# Mutating a minibinder against a tRNA methyltransferase

A patch of helices and adjoining loops, mixing hydrophobic, polar and charged side chains, is the surface this 78-residue minibinder covers. The target is tRNA (cytidine(34)-2'-O)-methyltransferase from Pseudomonadota.

Target sequence: MFHIVLVEPEIPPNTGNVIRLSANTGCTLHLIEPLGFSMDDRHMRRAGLDYHEYADVRRHADWATFLKAESPDPQRLFAFTTRGSHSMFDNAFAAGDWLVFGSETRGLPEALRETFPAPQRLRLPMVEGQRSLNLSNAVAVTVYEAWRQIQFSRPVP

Starting binder: QDDFDDFDDFLDDFDFDDFDDFEGFGYGDFPGYTFNDILLDLARFIKRNPGDEEAVAMMKELIRRVKEIRRDFLEAQQ

Predicted complex (target, then binder):
């Protein structure tokens, strides 16, 4: 399906919602540390997650470690940022694409964001600043749009 | 103004206190991932920021896009 990458996520309910979205849609979820919360079973169960929902979540110590471990196609990595050059609705998505989101309070680190080519820096149509869409909703809209573009094909069981 | 009239019709169809009755099409039994939840959050943003015309216009466009995605999804399930 798609790969969802959360860079330094801070708010447990948002990440919990993305874990559930990934399980329900067959996307692979990657978390780039540091996290603003603990991923131990106690915290995950307190958030209302079943083990099978978060057991397959992939964690990486930093961006360089993620790139080494996952070897994503550099032309299929898309950053979602308020500073993106054009609307993500105008982008052509494909199966296996890497959808990269920043933290709730800081977005993507500037140094990381600038490593993406301009055509791969996408924006949801929203006003900059503190009026941005909630992280889990931004991820959900993006995944469903990308999935719509591939005609809602289901991942193989 | 024209987009505002369409949005008012959308808002009139939603009772925010009874949103749970709104038809959803989320995956599985997992709360918080239905298109109704996304549409409700967008509508709440507009209600809280009525004087921010640029933000309101952006959220109305997102509502239109989410409705389009929902329609195409329902057709694909047939």
């Amino acid at each position: 399906m798609f790969h969802i990458v959360l860079v330094e996520p801070e708010i447990p309910p948002n990440t919990g919602n993305v874990i559930r979205l990934s399980a329900n849609t067959g996307c692979t979820l990657h978390l780039i540390e540091p996290l603003g919360f603990s991923m131990d079973d106690r915290h995950m169960r307190r958030a209302g997650l079943d083990y099978h929902e978060y057991a397959d979540v992939r964690r990486h110590a930093d961006w360089a470690t993620f790139l080494k471990a996952e070897s994503p196609d550099p032309q299929r990595l898309f950053a979602f940022t308020t500073r993106g050059s054009h609307s993500m609705f105008d982008n052509a998505f494909a199966a296996g694409d890497w959808l990269v989101f920043g933290s709730e309070t800081r977005g993507l680190p500037e140094a990381l964001r600038e490593t993406f080519p301009a055509p791969q820096r996408l924006r949801l149509p929203m006003v900059e600043g503190q009026r941005s869409l909630n992280l889990s909703n931004a991820v959900a809209v993006t995944v469903y749009e990308a999935w719509r573009q591939i005609q809602f094909s289901r991942p193989v069981p | 103004q024209d987009d505002f009239d369409d949005f008012d019709d959308f808002l009139d169809d939603f009772d925010f206190d009874d949103f749970d009755d709104f038809e959803g099409f989320g995956y599985g039994d997992f709360p918080g991932y239905t298109f109704n939840d996304i549409l409700l959050d967008l509508a709440r943003f507009i209600k809280r920021n009525p004087g921010d015309e640029e933000a309101v216009a952006m959220m109305k466009e997102l509502i239109r896009r989410v409705k389009e995605i929902r329609r195409d999804f329902l057709e694909a399930q047939q």

All structures and binding effects here are computed, not measured, and may be mistaken. Each variant is built on and compared with the template, the best design so far. Residues belong to the binder unless identified as the target's.

## 1. Positions 37, 41 and 65

Should Asp37 to Ser, Asp41 to Glu and Arg65 to Lys make binding worse than the template's? Yes, the prediction is far worse.

In the template, helix 3 places Asp41 in a hydrogen bond with target Asn137, while Asp37 has no stable partner. Arg65, on helix 4, rests against target Phe89. The variant cannot be placed reliably, so its contacts offer no explanation.

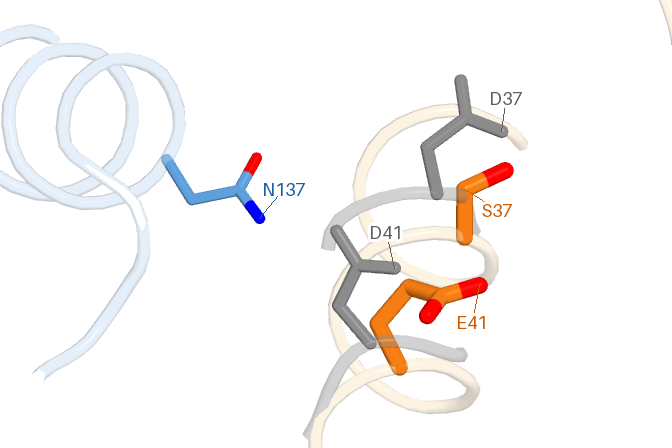
Asp37 to Ser and Asp41 to Glu, overlaid on the template's pose near target Asn137, with old side chains gray, new ones orange and target residues blue. Only one of the repeated predictions is pictured each time, with dashes for its possible hydrogen bonds; the description keeps to bonds found in a majority of the models.

## 2. Positions 55 and 66

In which direction do Ala55 to Ile and Val66 to Tyr push predicted binding? Steeply downward.

On helix 4, Ala55 grazes target Val127 and Val66 sits against target Val141. Both replacements are bulkier, so crowding is plausible, but no dependable structure emerges to show it.

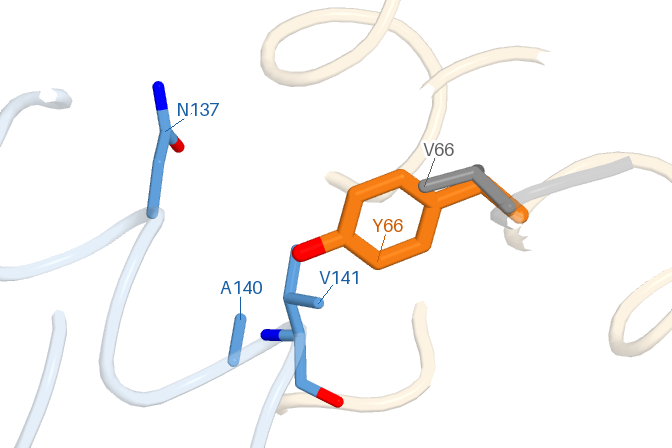
Val66 to Tyr, overlaid on the template's pose beside target Asn137, Ala140 and Val141.

## 3. Positions 37, 41 and 58

Does the variant with Asp37 to Ser, Asp41 to Glu and Met58 to Lys outperform the template? It is predicted to, and becomes the new template.

The binder shifts, and Ser37 now hydrogen-bonds to target Asn137. The longer Glu41 keeps its bond to that residue while reaching target Leu133 and the backbone of target Asn134. Lys58 gives up methionine's packing on target Pro125 and Met126.

The added hydrogen bonds may explain the gain. Yet variant 1 shares the first two mutations, so either Lys65 hurts there or Lys58 helps here, or both.

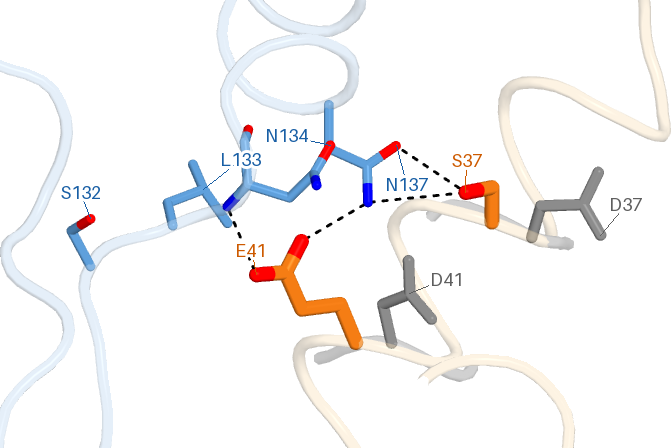
Asp37 to Ser and Asp41 to Glu beside target Leu133, Asn134 and Asn137.

## 4. Positions 19, 35 and 59

Would Phe19 to His, Phe35 to Met and Met59 to Arg be expected to weaken binding? Yes, greatly.

Phe19, on helix 2, lacks a steady target contact. Phe35 meets target Tyr144, and Met59 lies against target Pro125 and Val127. Losing an aromatic pairing or putting charge among nonpolar groups could be costly, though the variant's placement is too uncertain to tell.

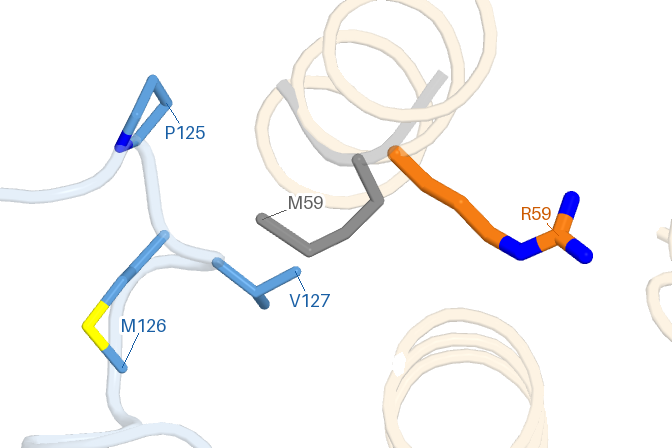
Met59 to Arg near target Pro125, Met126 and Val127.

## 5. Positions 15, 49 and 77

Which way do Asp15 to Trp, Asn49 to Gly and Gln77 to Asn move computed binding? Sharply down.

Neither the loop residues Asp15 and Asn49 nor Gln77, at the end of helix 4, touches the target consistently. Even so, the variant finds no convincing binding position. The contacts do not explain this.

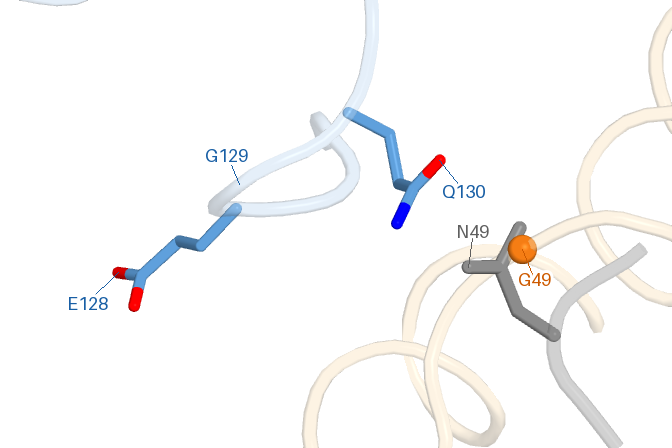
Asn49 to Gly near target Glu128, Gly129 and Gln130.

## 6. Positions 16, 33 and 65

Do Phe16 to Tyr, Tyr33 to Leu and Arg65 to Ile improve on the template? No, the variant is predicted to fall far short.

Phe16 has no lasting target contact, and Tyr33 only brushes target Asn17. That leaves Arg65 as a suspect, since a short, branched isoleucine may not replace its contact with target Phe89. No trustworthy complex is available to confirm this.

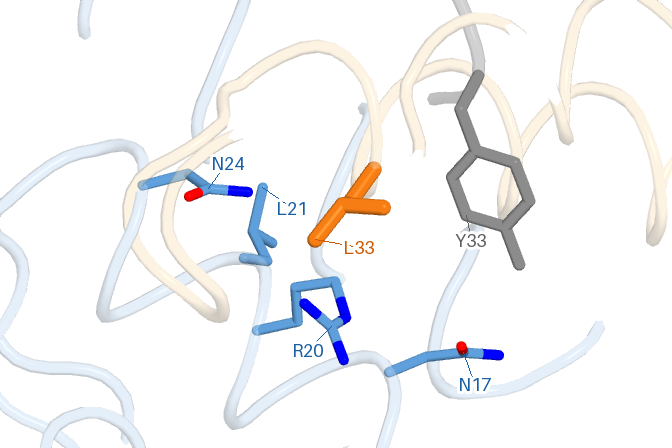
Tyr33 to Leu, overlaid on the template's pose near target Asn17, Arg20, Leu21 and Asn24.

## 7. Positions 30, 69 and 73

Should Phe30 to Ser, Ile69 to Trp and Phe73 to Trp lower predicted binding? Yes, by a wide margin.

Phe30 lies against target Leu21, Asn24, Thr25 and Tyr144. On helix 4, Ile69 meets target Tyr144 and Glu145, and Phe73 nestles among target Tyr144, Trp147 and Phe152. Tryptophans a helical turn apart might overfill this site, but the variant's fit remains unresolved.

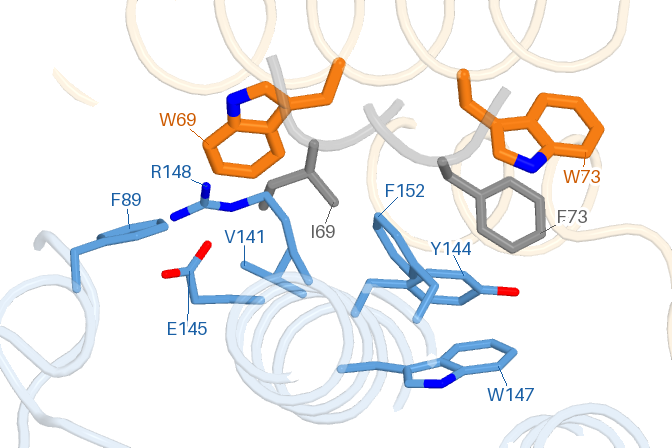
Ile69 to Trp and Phe73 to Trp, overlaid on the template's pose near target Tyr144, Glu145, Trp147 and Phe152.

## 8. Positions 16, 44 and 69

Where do Phe16 to Asp, Arg44 to Trp and Ile69 to Val take predicted binding? A long way down.

Of these, only Ile69 steadily touches the target, and valine offers one carbon less to target Tyr144 and Glu145. Position 69 may need a close fit, or the other mutations may disturb the fold. With the variant's orientation uncertain, both remain possible.

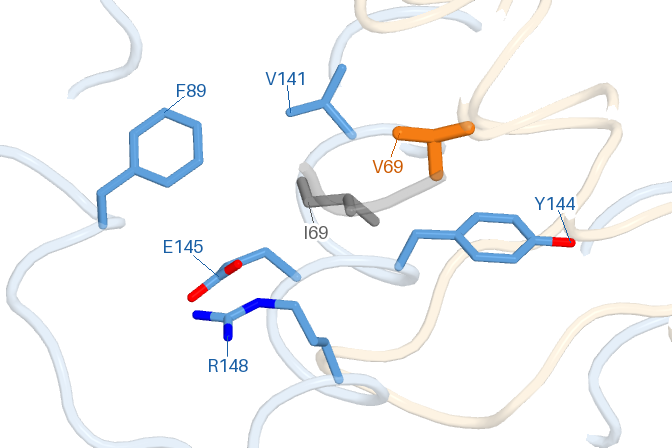
Ile69 to Val, overlaid on the template's pose near target Tyr144, Glu145 and Arg148.

## 9. Positions 62 and 73

Is the variant with Leu62 to Trp and Phe73 to Gly an improvement? No, its computed binding is much poorer.

Leu62 fits against target Phe89 and Pro125, where tryptophan may be too large. Glycine removes the ring that meets the target's aromatic cluster and also tends to destabilize helices. Either could explain why no credible complex appears.

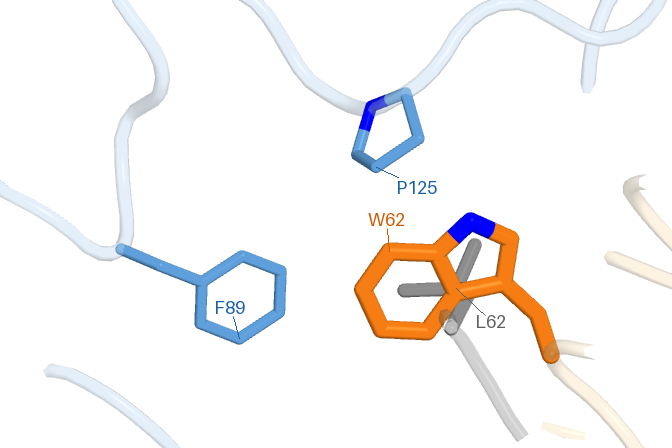
Leu62 to Trp, overlaid on the template's pose beside target Phe89 and Pro125.

## 10. Positions 14, 45 and 65

Are Phe14 to Leu, Phe45 to Met and Arg65 to Asp predicted to set binding back? Yes, severely.

Phe14, in a loop, has no regular target partner, while Phe45 leans on target Val127. Aspartate reverses the charge facing target Phe89, and the variant has no well-defined placement. Lysine, isoleucine and aspartate at 65 all accompany large losses, which suggests that arginine matters, although none is tested alone.

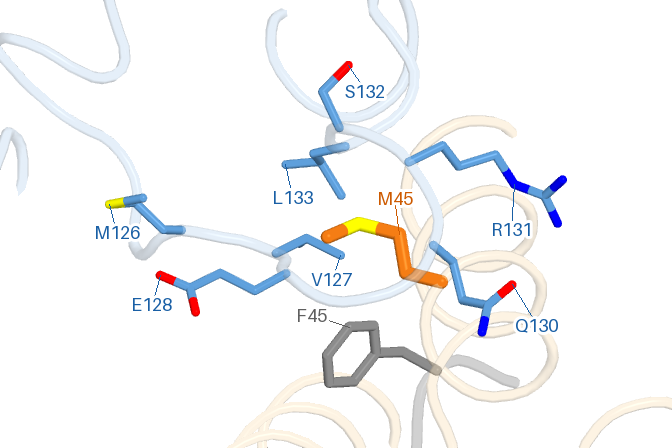
Phe45 to Met, overlaid on the template's pose near target Met126, Val127 and Arg131.

## 11. Position 30

In which direction does Phe30 to Asp push predicted binding? Upward, making this variant the template.

Phenylalanine's packing on target Leu21, Asn24, Thr25 and Tyr144 disappears, and aspartate finds no firm partner. The binder shifts, however, and Tyr27 gains contact with target Leu21 and hydrogen bonds to target Asn17 and Ser136. The benefit belongs to this mutation and may come through that repositioning. Since the ring is dispensable, its loss alone probably does not explain variant 7.

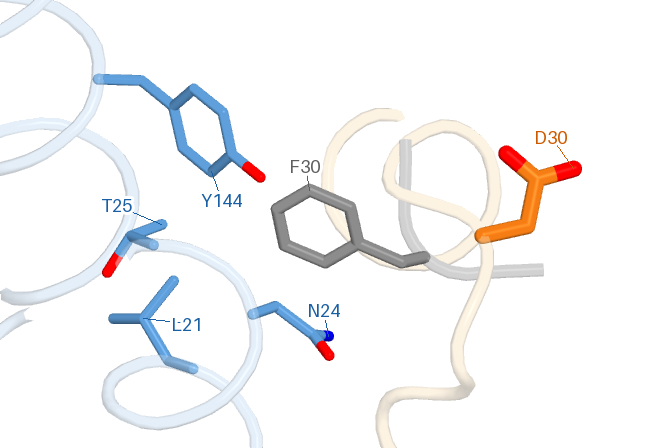
Phe30 to Asp beside target Leu21, Asn24, Thr25 and Tyr144.

## 12. Position 38

Does Ile38 to Val outperform the template? No, predicted binding is on par, and the template stays.

Valine touches target Asn137 and Val141 just as isoleucine does, so either branched side chain seems sufficient. Elsewhere, Ser37 gains a backbone hydrogen bond to target Asn137, and Leu62 loses touch with target Pro125.

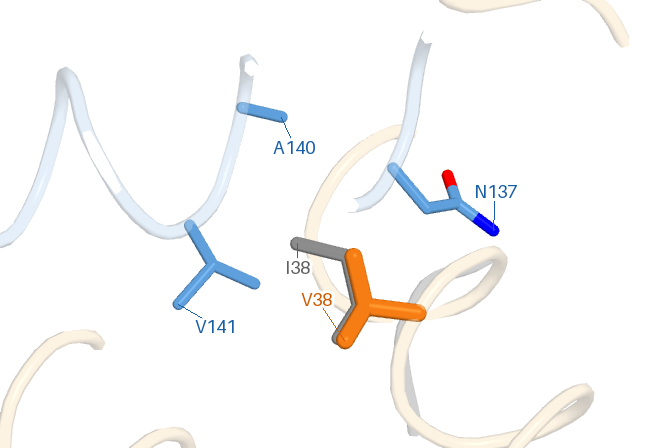
Ile38 to Val beside target Asn137, Ala140 and Val141.

## 13. Positions 27 and 29

Should Tyr27 to Asp and Asp29 to Ser weaken binding? No, the prediction is about the same, so the template stands.

Asp27 loses tyrosine's extensive packing and hydrogen bonding around target Asn17, Arg20, Ser136 and Asn137. Ser29 drops aspartate's bond to target Tyr51 and merely skims target Arg20 and Asn24. A new hydrogen bond from Asn49 to target Arg131 may compensate, or Tyr27 may matter less than its contacts suggest.

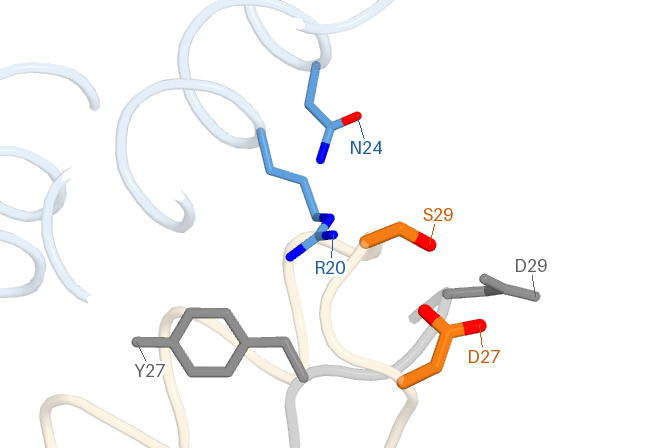
Tyr27 to Asp and Asp29 to Ser near target Arg20 and Asn24, with the template overlaid on the variant's pose.

## 14. Positions 31, 34 and 58

How do Pro31 to Met, Thr34 to Val and Lys58 to Phe move computed binding? Far downward.

All three original residues make only glancing contacts: Pro31 and Thr34 near target Tyr144, and Lys58 near target Pro125 and Met126. Added hydrophobicity brings no evident reward, and the variant cannot be positioned reliably enough to show why.

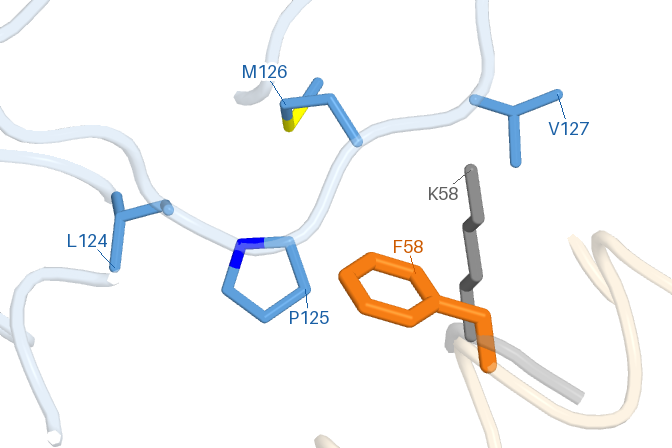
Lys58 to Phe, overlaid on the template's pose near target Pro125, Met126 and Val127.

## 15. Positions 31 and 59

Do Pro31 to Ala and Met59 to Thr beat the template? Yes, in the prediction, and both carry forward.

Local contacts change little: Ala31 still grazes target Tyr144, and Thr59 still rests on target Met126. The binder shifts, letting Asp30 form a salt bridge with target Arg20 and touch target Asn24. Meanwhile Tyr27 loses contacts, and Glu54 approaches the like-charged target Glu128. Replacing proline may relax helix 3, but neither mutation can be credited alone.

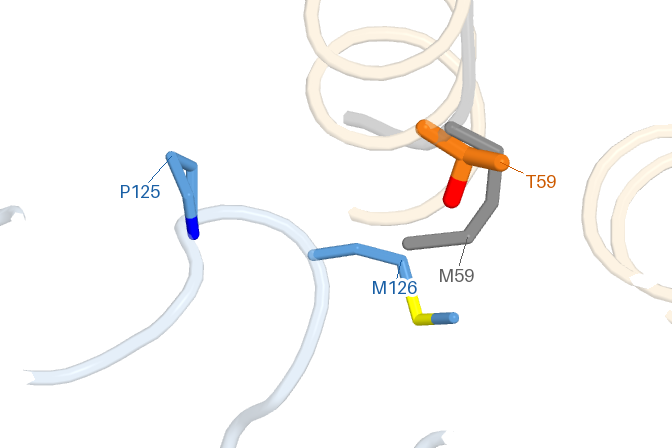
Met59 to Thr beside target Pro125 and Met126.

## 16. Position 68

Is Glu68 to Arg expected to bind worse than the template? No, about equally, and it is not kept.

Glu68 has no steady target contact, while arginine brings positive charge near target Arg148. Any repulsion seems small, perhaps because both flexible side chains can turn toward solvent.

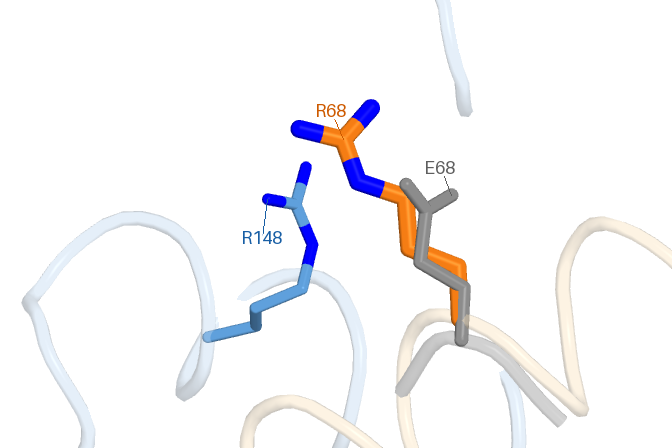
Glu68 to Arg near target Arg148.

## What this target wants from a binder

The best design is variant 15, predicted to bind far better than the start, with a confidently modelled interface. It carries Asp30, Ala31, Ser37, Glu41, Lys58 and Thr59.

Final binder: QDDFDDFDDFLDDFDFDDFDDFEGFGYGDDAGYTFNSILLELARFIKRNPGDEEAVAKTKELIRRVKEIRRDFLEAQQ

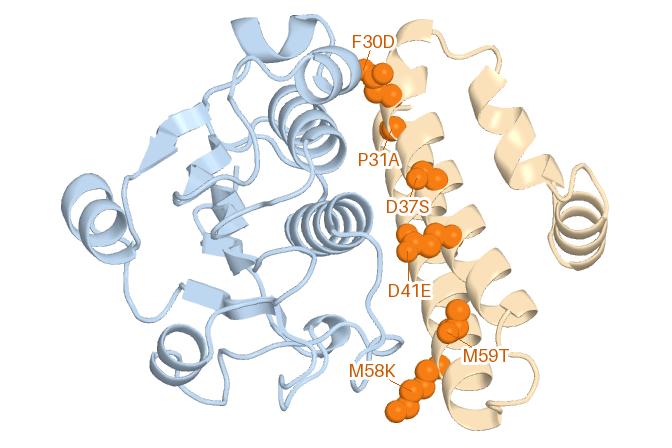
The final complex, with the target pale blue, the binder pale orange and side chains that differ from the start as orange spheres.

The predictions favor a hydrophobic face on helices 3 and 4. Phe35, Ile69 and Phe73 gather around target Tyr144, with Phe73 also reaching target Trp147 and Phe152. Val66 and either isoleucine or valine at 38 cover target Val141. Leu42, Phe45 and Thr59 meet target Met126, while Leu62 and Arg65 meet target Phe89.

Polar partners complete the modelled interface. Ser37 and Glu41 hydrogen-bond to target Asn137. Asp30, Asp52 and Asp72 pair with target Arg20, Arg131 and Arg148 respectively, and Lys58 pairs with target Glu128.

The predictions favor aspartate over phenylalanine at 30. They argue against adding bulk at 62, 66, 69 or 73, shrinking 69 or 73, and replacing Arg65, though these cautions all come from combined mutations.